# Mutational analysis of a minibinder against 4-hydroxybenzoyl-CoA thioesterase

Target, a bacterial 4-hydroxybenzoyl-CoA thioesterase: MKKISAETIIEVPFYDLDPMNVVWHGNYIKYLEVSRCDLLSKIGYTYDDMKSDGFAYPVATMDLKFIKPSTFAQKLKIVTEILDVEPALNIKYEIFDAETNEKIFKAKSMQICVDIKTRESAYAAPERFIEKLREYEV

Starting design, a 65-residue minibinder: SDDDDDDDEADQRLLLRIYELFRKAYRAVEALVVKAGDDIYIFLTLPDGTTRNFRYPKEAFESLR

Here is the predicted structure of the unmutated complex.
């Protein structure tokens, strides 16, 4: 499968620090969401598109690995890659210091396609999602 | 295919099993399982809109592997 990935740059805001002046671990989940939305937008199949097609993609699981701390005003480069889309949407994230390229954080997430009306898990990707992924690779 | 990748895949399968177990046991309308370091956090939203949250060491779920 051809690589489906994107880079997103964020700057750590002051509000995200814990009392030790480093990013509180939970705020990394927020950064991952920003980068995931950026990738989906570039593919052309956003959460709004999913909803319009009758589907939701709730996050079911996340695996977070903290490598180095980050702090206020640091620029983070998030590389987000789709690993699989069926039976679930599996995404790999790697966060680097944008200036030094030191690895800060890595994660994986799994989202399950759910029919909005029935609330049943589909374990398949919507047809339009597959089409947009194919178009993005070309 | 590297050691890290194989461990990551096994961890992902375990997390999904935990997700399904808790979602079904509590009939949750929303569920999220987060592994952070050696801890597993579980966040459930119940049908009445209330939440239940759990924290376990990773080893607590070895029997589900």
């Amino acid at each position: 499968m051809k690589k489906i990935s994107a880079e997103t740059i964020i700057e750590v805001p002051f509000y995200d620090l814990d009392p030790m002046n480093v990013v509180w671990h939970g705020n990394y989940i927020k950064y991952l969401e920003v980068s995931r939305c950026d990738l989906l937008s570039k593919i052309g199949y956003t959460y709004d598109d999913m909803k319009s097609d009758g589907f939701a993609y709730p996050v079911a699981t996340m695996d977070l690995k903290f490598i180095k701390p980050s702090t206020f005003a640091q620029k983070l480069k998030i590389v987000t890659e789709i690993l699989d889309v069926e039976p679930a949407l599996n995404i790999k994230y790697e966060i680097f210091d944008a200036e030094t390229n030191e690895k800060i954080f890595k994660a994986k997430s799994m989202q399950i396609c759910v029919d909005i009306k029935t609330r049943e898990s589909a374990y398949a990707a919507p047809e339009r999602f597959i089409e947009k992924l194919r178009e993005y690779e070309v | 295919s590297d050691d890290d990748d194989d461990d990551d895949e096994a961890d992902q399968r375990l997390l999904l099993r935990i997700y399904e177990l808790f979602r079904k046991a509590y009939r949750a309308v929303e569920a999220l399982v987060v592994k952070a370091g050696d801890d597993i956090y579980i966040f459930l939203t119940l049908p009445d809109g209330t939440t239940r949250n759990f924290r376990y060491p990773k080893e607590a779920f070895e029997s589900l592997r």

The site centres on the target strand from Ala60 to Phe66. Val33 and Lys35 in the binder's first strand pair with it through backbone hydrogen bonds, while binder Leu32, Val34 and Ala36 rest against mostly hydrophobic side chains. The binder's first helix lies over target Thr61 and Asp63 and reaches a second target strand bearing Lys106, Lys108 and Met110.

All structures and binding effects described here are computed, not measured. Each variant is made from and compared with the working design, the best one up to that point.

## 1. L15I

L15I ranks about level with the starting design and is not retained. In the binder's first helix, isoleucine sits against target Thr61 and Asp63 as leucine does, suggesting that either aliphatic shape fits. Binder Asp8 loses its packing and salt bridge with target Lys108 at no evident cost.

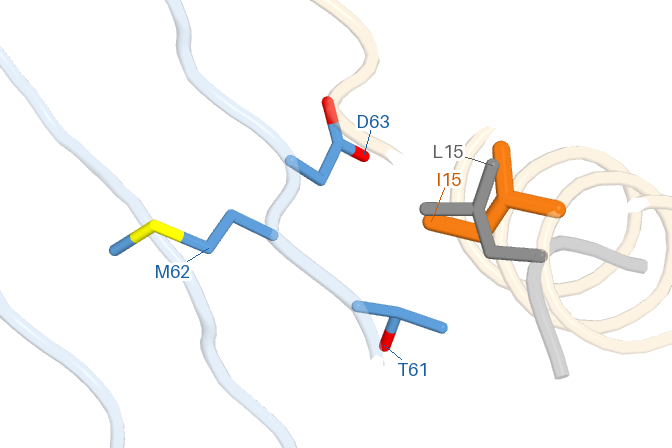
L15I beside target Thr61, Met62 and Asp63, with the old side chain gray, the new one orange and the target's residues blue. These views use one predicted model apiece and draw its polar contacts as dashes; the description keeps to bonds found in a majority of the models.

## 2. D8T/Q12N/Y19F/V29L

D8T/Q12N/Y19F/V29L is predicted to weaken binding and is set aside. Its placement on the target is uncertain. Thr8 lacks the charge that pairs Asp8 with target Lys65 and Lys108, and Phe19 lacks the hydroxyl of a tyrosine lying against target Ala60 and Ile112. Binder Gln12 and Val29 only graze the target. Losing the salt bridges may matter, but no mutation is tested separately.

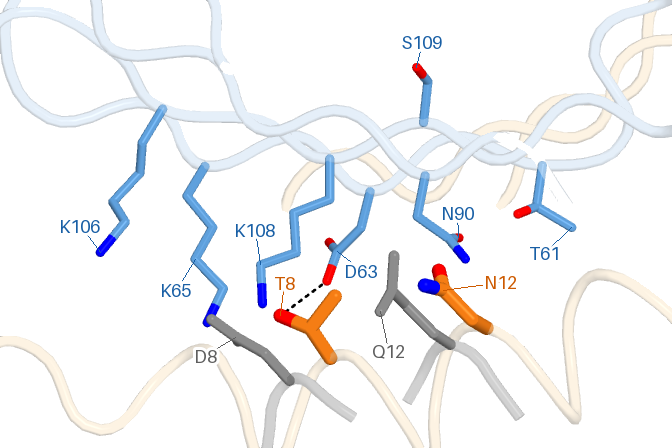
D8T and Q12N with target Thr61, Asp63, Lys65, Asn90, Lys106, Lys108 and Ser109.

## 3. L16I

Predicted binding is essentially unchanged by L16I, so Leu16 stays. Both isomers reach from the helix to target Met110, which appears to accept either hydrophobic shape. A new hydrogen bond between binder Gln12 and target Asn90 brings no clear benefit.

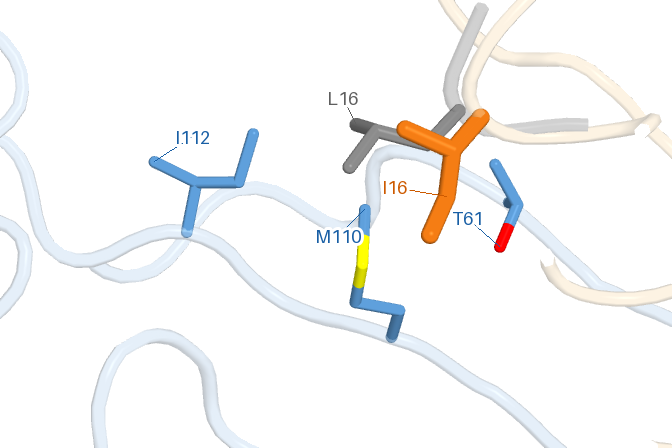
L16I with target Thr61, Met110 and Ile112.

## 4. Q12M

Q12M is predicted to bind far more tightly and becomes the working design. Gln12, in the first helix, only brushes target Asn90 and Lys108, whereas methionine settles against target Lys108, Ser109 and Met110. Its flexible, nonpolar side chain probably suits the lysine's hydrocarbon stem and the nearby methionine better than a polar amide does.

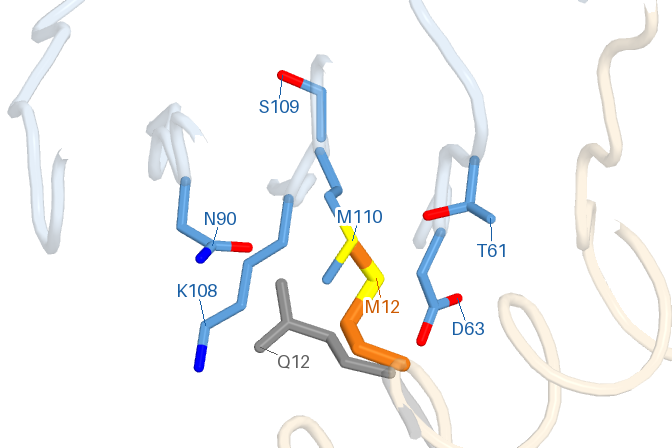
Q12M with target Thr61, Asp63, Asn90, Lys108, Ser109 and Met110.

## 5. D4Y/E9Y/A31W/K35I

D4Y/E9Y/A31W/K35I ranks far lower and is discarded. No reliable complex is modelled. In the working design, binder Asp4 and Glu9 have no stable target partner, Ala31 lightly touches target Val59 and Ala60, and binder Lys35 forms a salt bridge with target Asp63. A bulky tryptophan or branched isoleucine could disturb the paired strands, though their effects cannot be separated from those of the tyrosines.

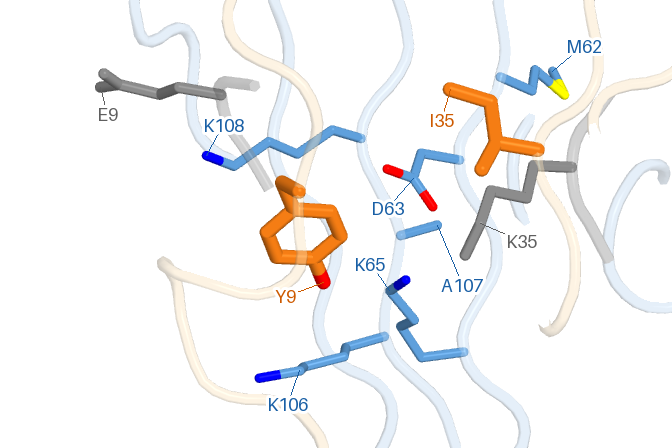
K35I and E9Y with target Met62, Asp63, Lys65, Lys106, Ala107 and Lys108.

## 6. L15G

L15G is expected to be a much weaker binder and is not kept. Leucine covers target Thr61 and Asp63, but glycine scarcely reaches Thr61, and binder Tyr19 also loses contact with target Ile112. Removing the side chain likely leaves a gap, and glycine may loosen the helix as well.

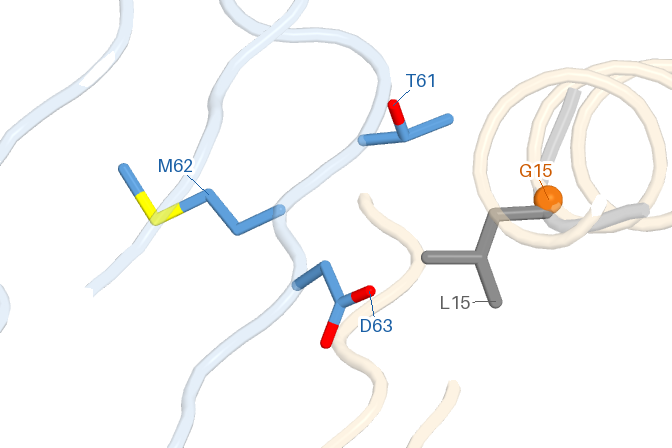
L15G with target Thr61, Met62 and Asp63.

## 7. E62D

E62D makes no appreciable difference in silico, and the working design stands. The position lies in the binder's second helix, where neither acid makes lasting contact with the target. Shortening the side chain while preserving its charge would be expected to matter little there.

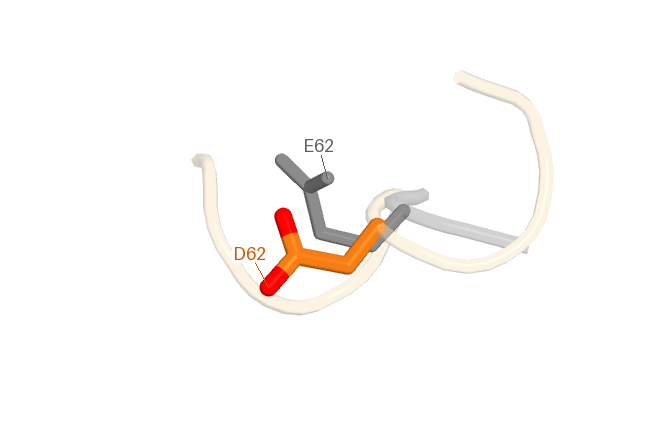
E62D, with no target residue near enough to be drawn.

## 8. V34W

V34W is predicted to weaken binding greatly and is dropped. Valine projects from the binder's pairing strand onto target Met62 and Leu64; with tryptophan, the binder cannot be placed with confidence. The indole is probably too large for this hydrophobic patch and may push the strands apart.

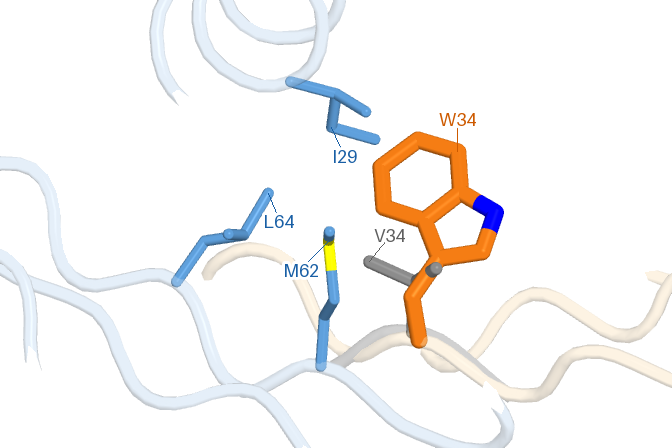
V34W with target Ile29, Met62 and Leu64.

## 9. L15H

L15H underperforms in silico by a wide margin, so leucine remains. Histidine keeps the contact with target Thr61 but not with Asp63. Binder Lys35 loses its salt bridge to that aspartate, and binder Met12 and Tyr19 lose target Ser109 and Ile112, respectively. New contacts from binder Met12 to target Asn90 and binder Glu20 to target Tyr123 do not compensate. The flat, polar ring seems to unsettle the surrounding interface.

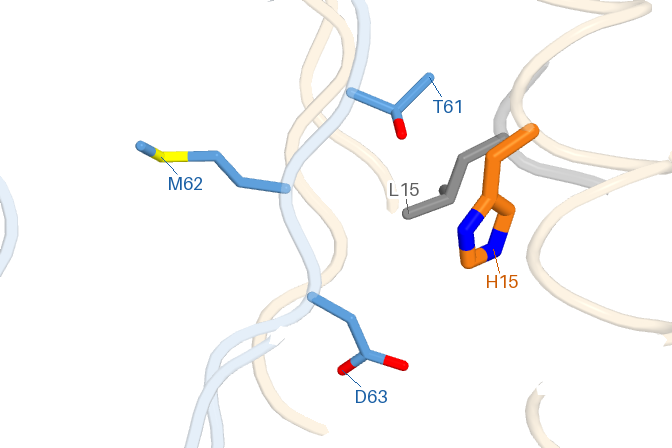
L15H with target Thr61, Met62 and Asp63.

## 10. K35V

With K35V, the design is predicted to bind far more weakly, and Lys35 is kept. The lysine's backbone bonds to target Met62 and Leu64, while its side chain lies along target Asp63 and pairs with its charge. Although valine generally favors strands, this variant has no dependable bound arrangement. A short, β-branched side chain may be unable to replace lysine's reach and polarity.

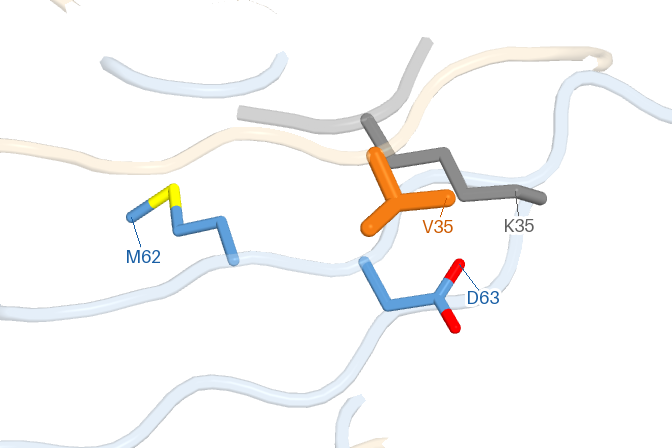
K35V with target Met62 and Asp63.

## 11. E30Q

E30Q is predicted to strengthen binding and is carried forward alongside Q12M. Neither glutamate nor glutamine at this position in the first strand engages the target consistently. The mutation removes a negative charge, but the contacts do not explain the gain.

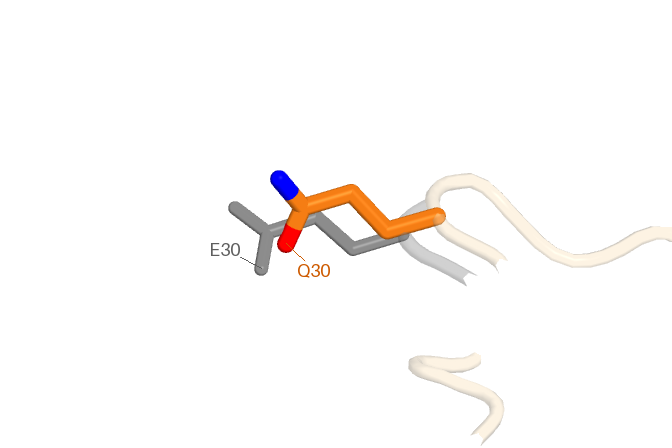
E30Q, with no target residue close enough to appear.

## 12. M12Q/L16R/E20N/V34E

M12Q/L16R/E20N/V34E ranks far below the working design and is not adopted. Its binding geometry is unresolved. The variant reverses the favorable methionine mutation and puts charges at two hydrophobic contacts: binder Leu16 on target Met110, and binder Val34 on target Met62 and Leu64. Any of these could contribute, whereas binder Glu20 has no persistent contact to lose.

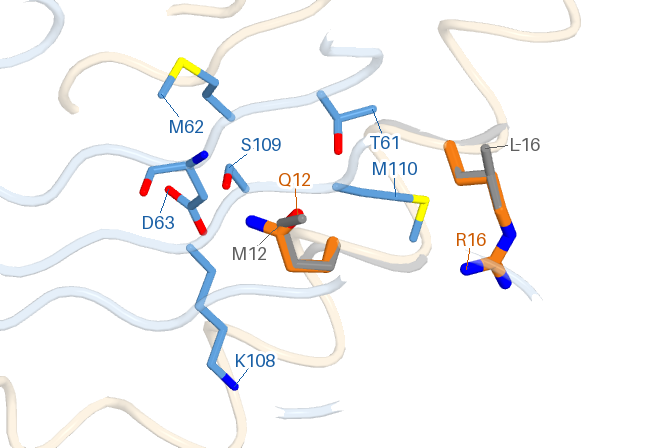
M12Q and L16R, with the variant overlaid on the earlier design's pose, beside target Thr61, Met62, Asp63, Lys108, Ser109 and Met110.

## 13. D4H/D5F/D8E/E20I

D4H/D5F/D8E/E20I underperforms in silico and is left behind. In the working design, Asp8 forms salt bridges with target Lys65 and Lys106 and rests on target Lys108. Glu8 pairs with Lys106 and Lys108, giving up the Lys65 bridge and the packing. Binder His4, Phe5 and Ile20 find no stable partners. Removing two acids that skim the target's lysines may also reduce electrostatic attraction, but the causes are not separable.

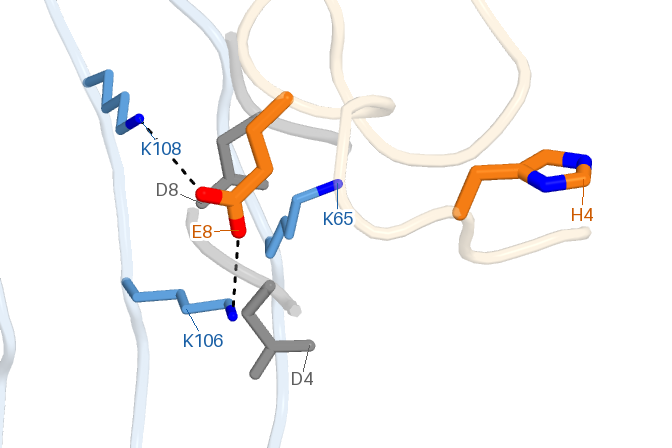
D8E and D4H with target Lys65, Lys106 and Lys108.

## 14. D7E/D11N/V29E/V34I

D7E/D11N/V29E/V34I is expected to be a stronger binder and becomes the working design. Asn11 replaces a like-charge approach to target Asp63 with a hydrogen bond, and binder Glu29 gains a salt bridge with target Arg119. Binder Ile34 preserves the contacts with target Met62 and Leu64, while position 7 stays unengaged. Better charge matching is a plausible reason, though no mutation can be credited alone. Binder Lys35 loses its salt bridge with target Asp63, so that bridge appears dispensable here.

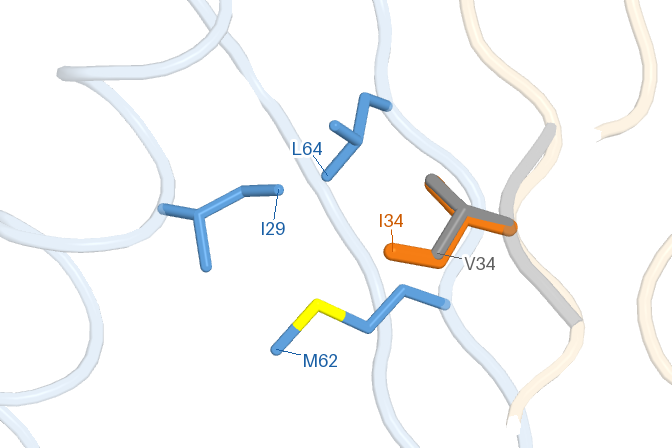
V34I with target Ile29, Met62 and Leu64.

## 15. N11R/K35I/A36L/G37M

N11R/K35I/A36L/G37M is predicted to bind much more weakly and is rejected. The modelled complex is too uncertain to show new contacts. The mutations replace binder Asn11 and Lys35, both partners of target Asp63, and enlarge binder Ala36 and Gly37 beside target Phe66. Crowding at the strand's end is possible, and Ile35 shares the β-branching of the unfavorable valine.

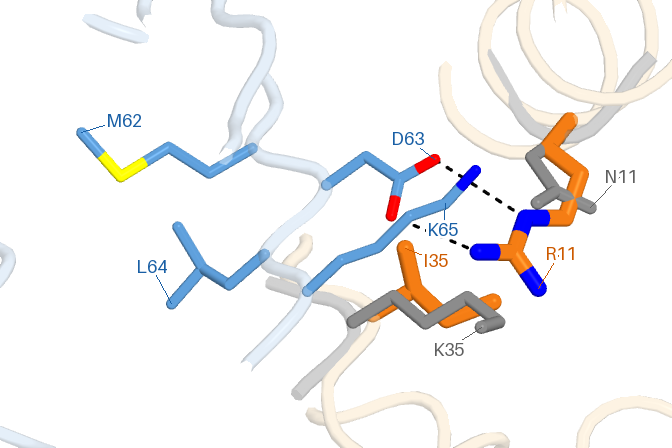
K35I and N11R with target Met62, Asp63, Leu64 and Lys65.

## 16. D8Y/N11R/L15Q/K35R

D8Y/N11R/L15Q/K35R ranks much lower, leaving the working design in place. Arg11 gains a salt bridge with target Asp63, and binder Arg35 maintains the strand pairing. Tyr8 still touches target Lys108 but loses the bridges to Lys65 and Lys106. Gln15 keeps target Thr61 and bonds to the Met62 backbone, yet no longer covers Asp63.

Elsewhere, binder Glu29 and Ala36 lose target Arg119 and Phe66, respectively, while binder Glu20 gains a hydrogen bond to target Tyr123. The new polar contacts apparently cannot offset the combined losses.

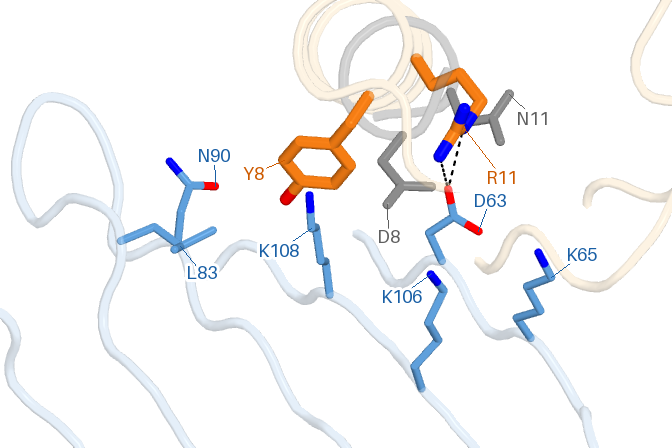
D8Y and N11R with target Asp63, Lys65, Leu83, Asn90, Lys106 and Lys108.

## 17. D4N/R23M/L32F/K35R

D4N/R23M/L32F/K35R performs on a par with the working design in silico and is not retained. Phe32 lies against target Val59, Thr61 and Met62, where leucine meets Val59 and Ala60, and binder Ala36 gains target Leu64. Arg35 keeps the backbone pairing and forms a salt bridge with target Asp63, but approaches the like charge of target Lys65.

Binder Asn4 loses the bridge to target Lys106, Met23 loses a marginal contact with target Ser121, and binder Asn11 no longer bonds to target Asp63. Gains and losses may roughly cancel.

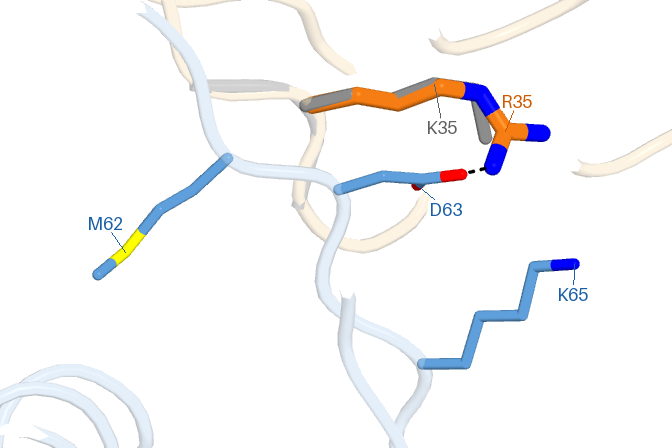
K35R with target Met62, Asp63 and Lys65.

## Final design and predicted preferences

The best design is variant 14, which carries D7E/D11N/Q12M/V29E/E30Q/V34I relative to the start and is predicted to bind far more tightly than the starting design.

Final sequence: SDDDDDEDEANMRLLLRIYELFRKAYRAEQALVIKAGDDIYIFLTLPDGTTRNFRYPKEAFESLR

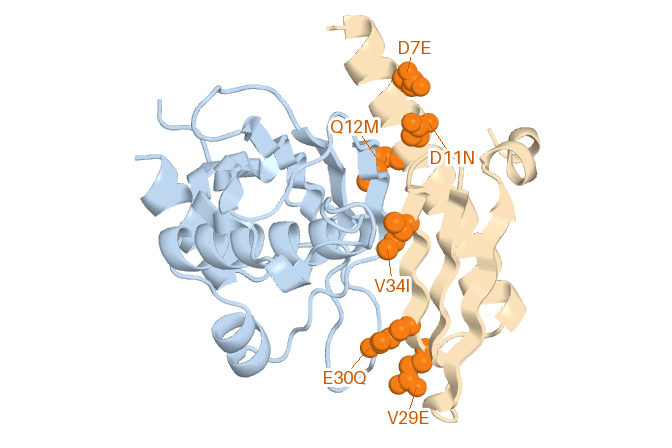
The whole final complex, with the target pale blue, the binder pale orange and the side chains that differ from the start as orange spheres.

The predictions favor a binder strand whose positions 33 and 35 pair with the backbone of target Ala60, Met62 and Leu64. Binder position 34 suits valine or isoleucine, flanked by leucine or possibly phenylalanine at 32 and by Ala36 against target Phe66. Position 35 favors a long, basic side chain over target Asp63: lysine, with arginine tolerated in one combination.

On the binder's helix, the clearest gain comes from Met12 against target Lys108 and Ser109. Leucine or isoleucine serves at 15 and 16, and Tyr19 covers target Ala60 and Ile112. Around this core, the favored design sets binder Asp4 and Asp8 near the target's lysines, Glu29 opposite target Arg119 and neutral Asn11 beside target Asp63, although that evidence comes from combined mutations. Binder Gln30 is favored without a contact to explain it.

The predictions argue against glycine or histidine at binder position 15, tryptophan at 34 and valine at 35. Combined variants also suggest avoiding isoleucine at 35, charges at 16 or 34, added bulk at 36 and 37, and loss of the acid at 8.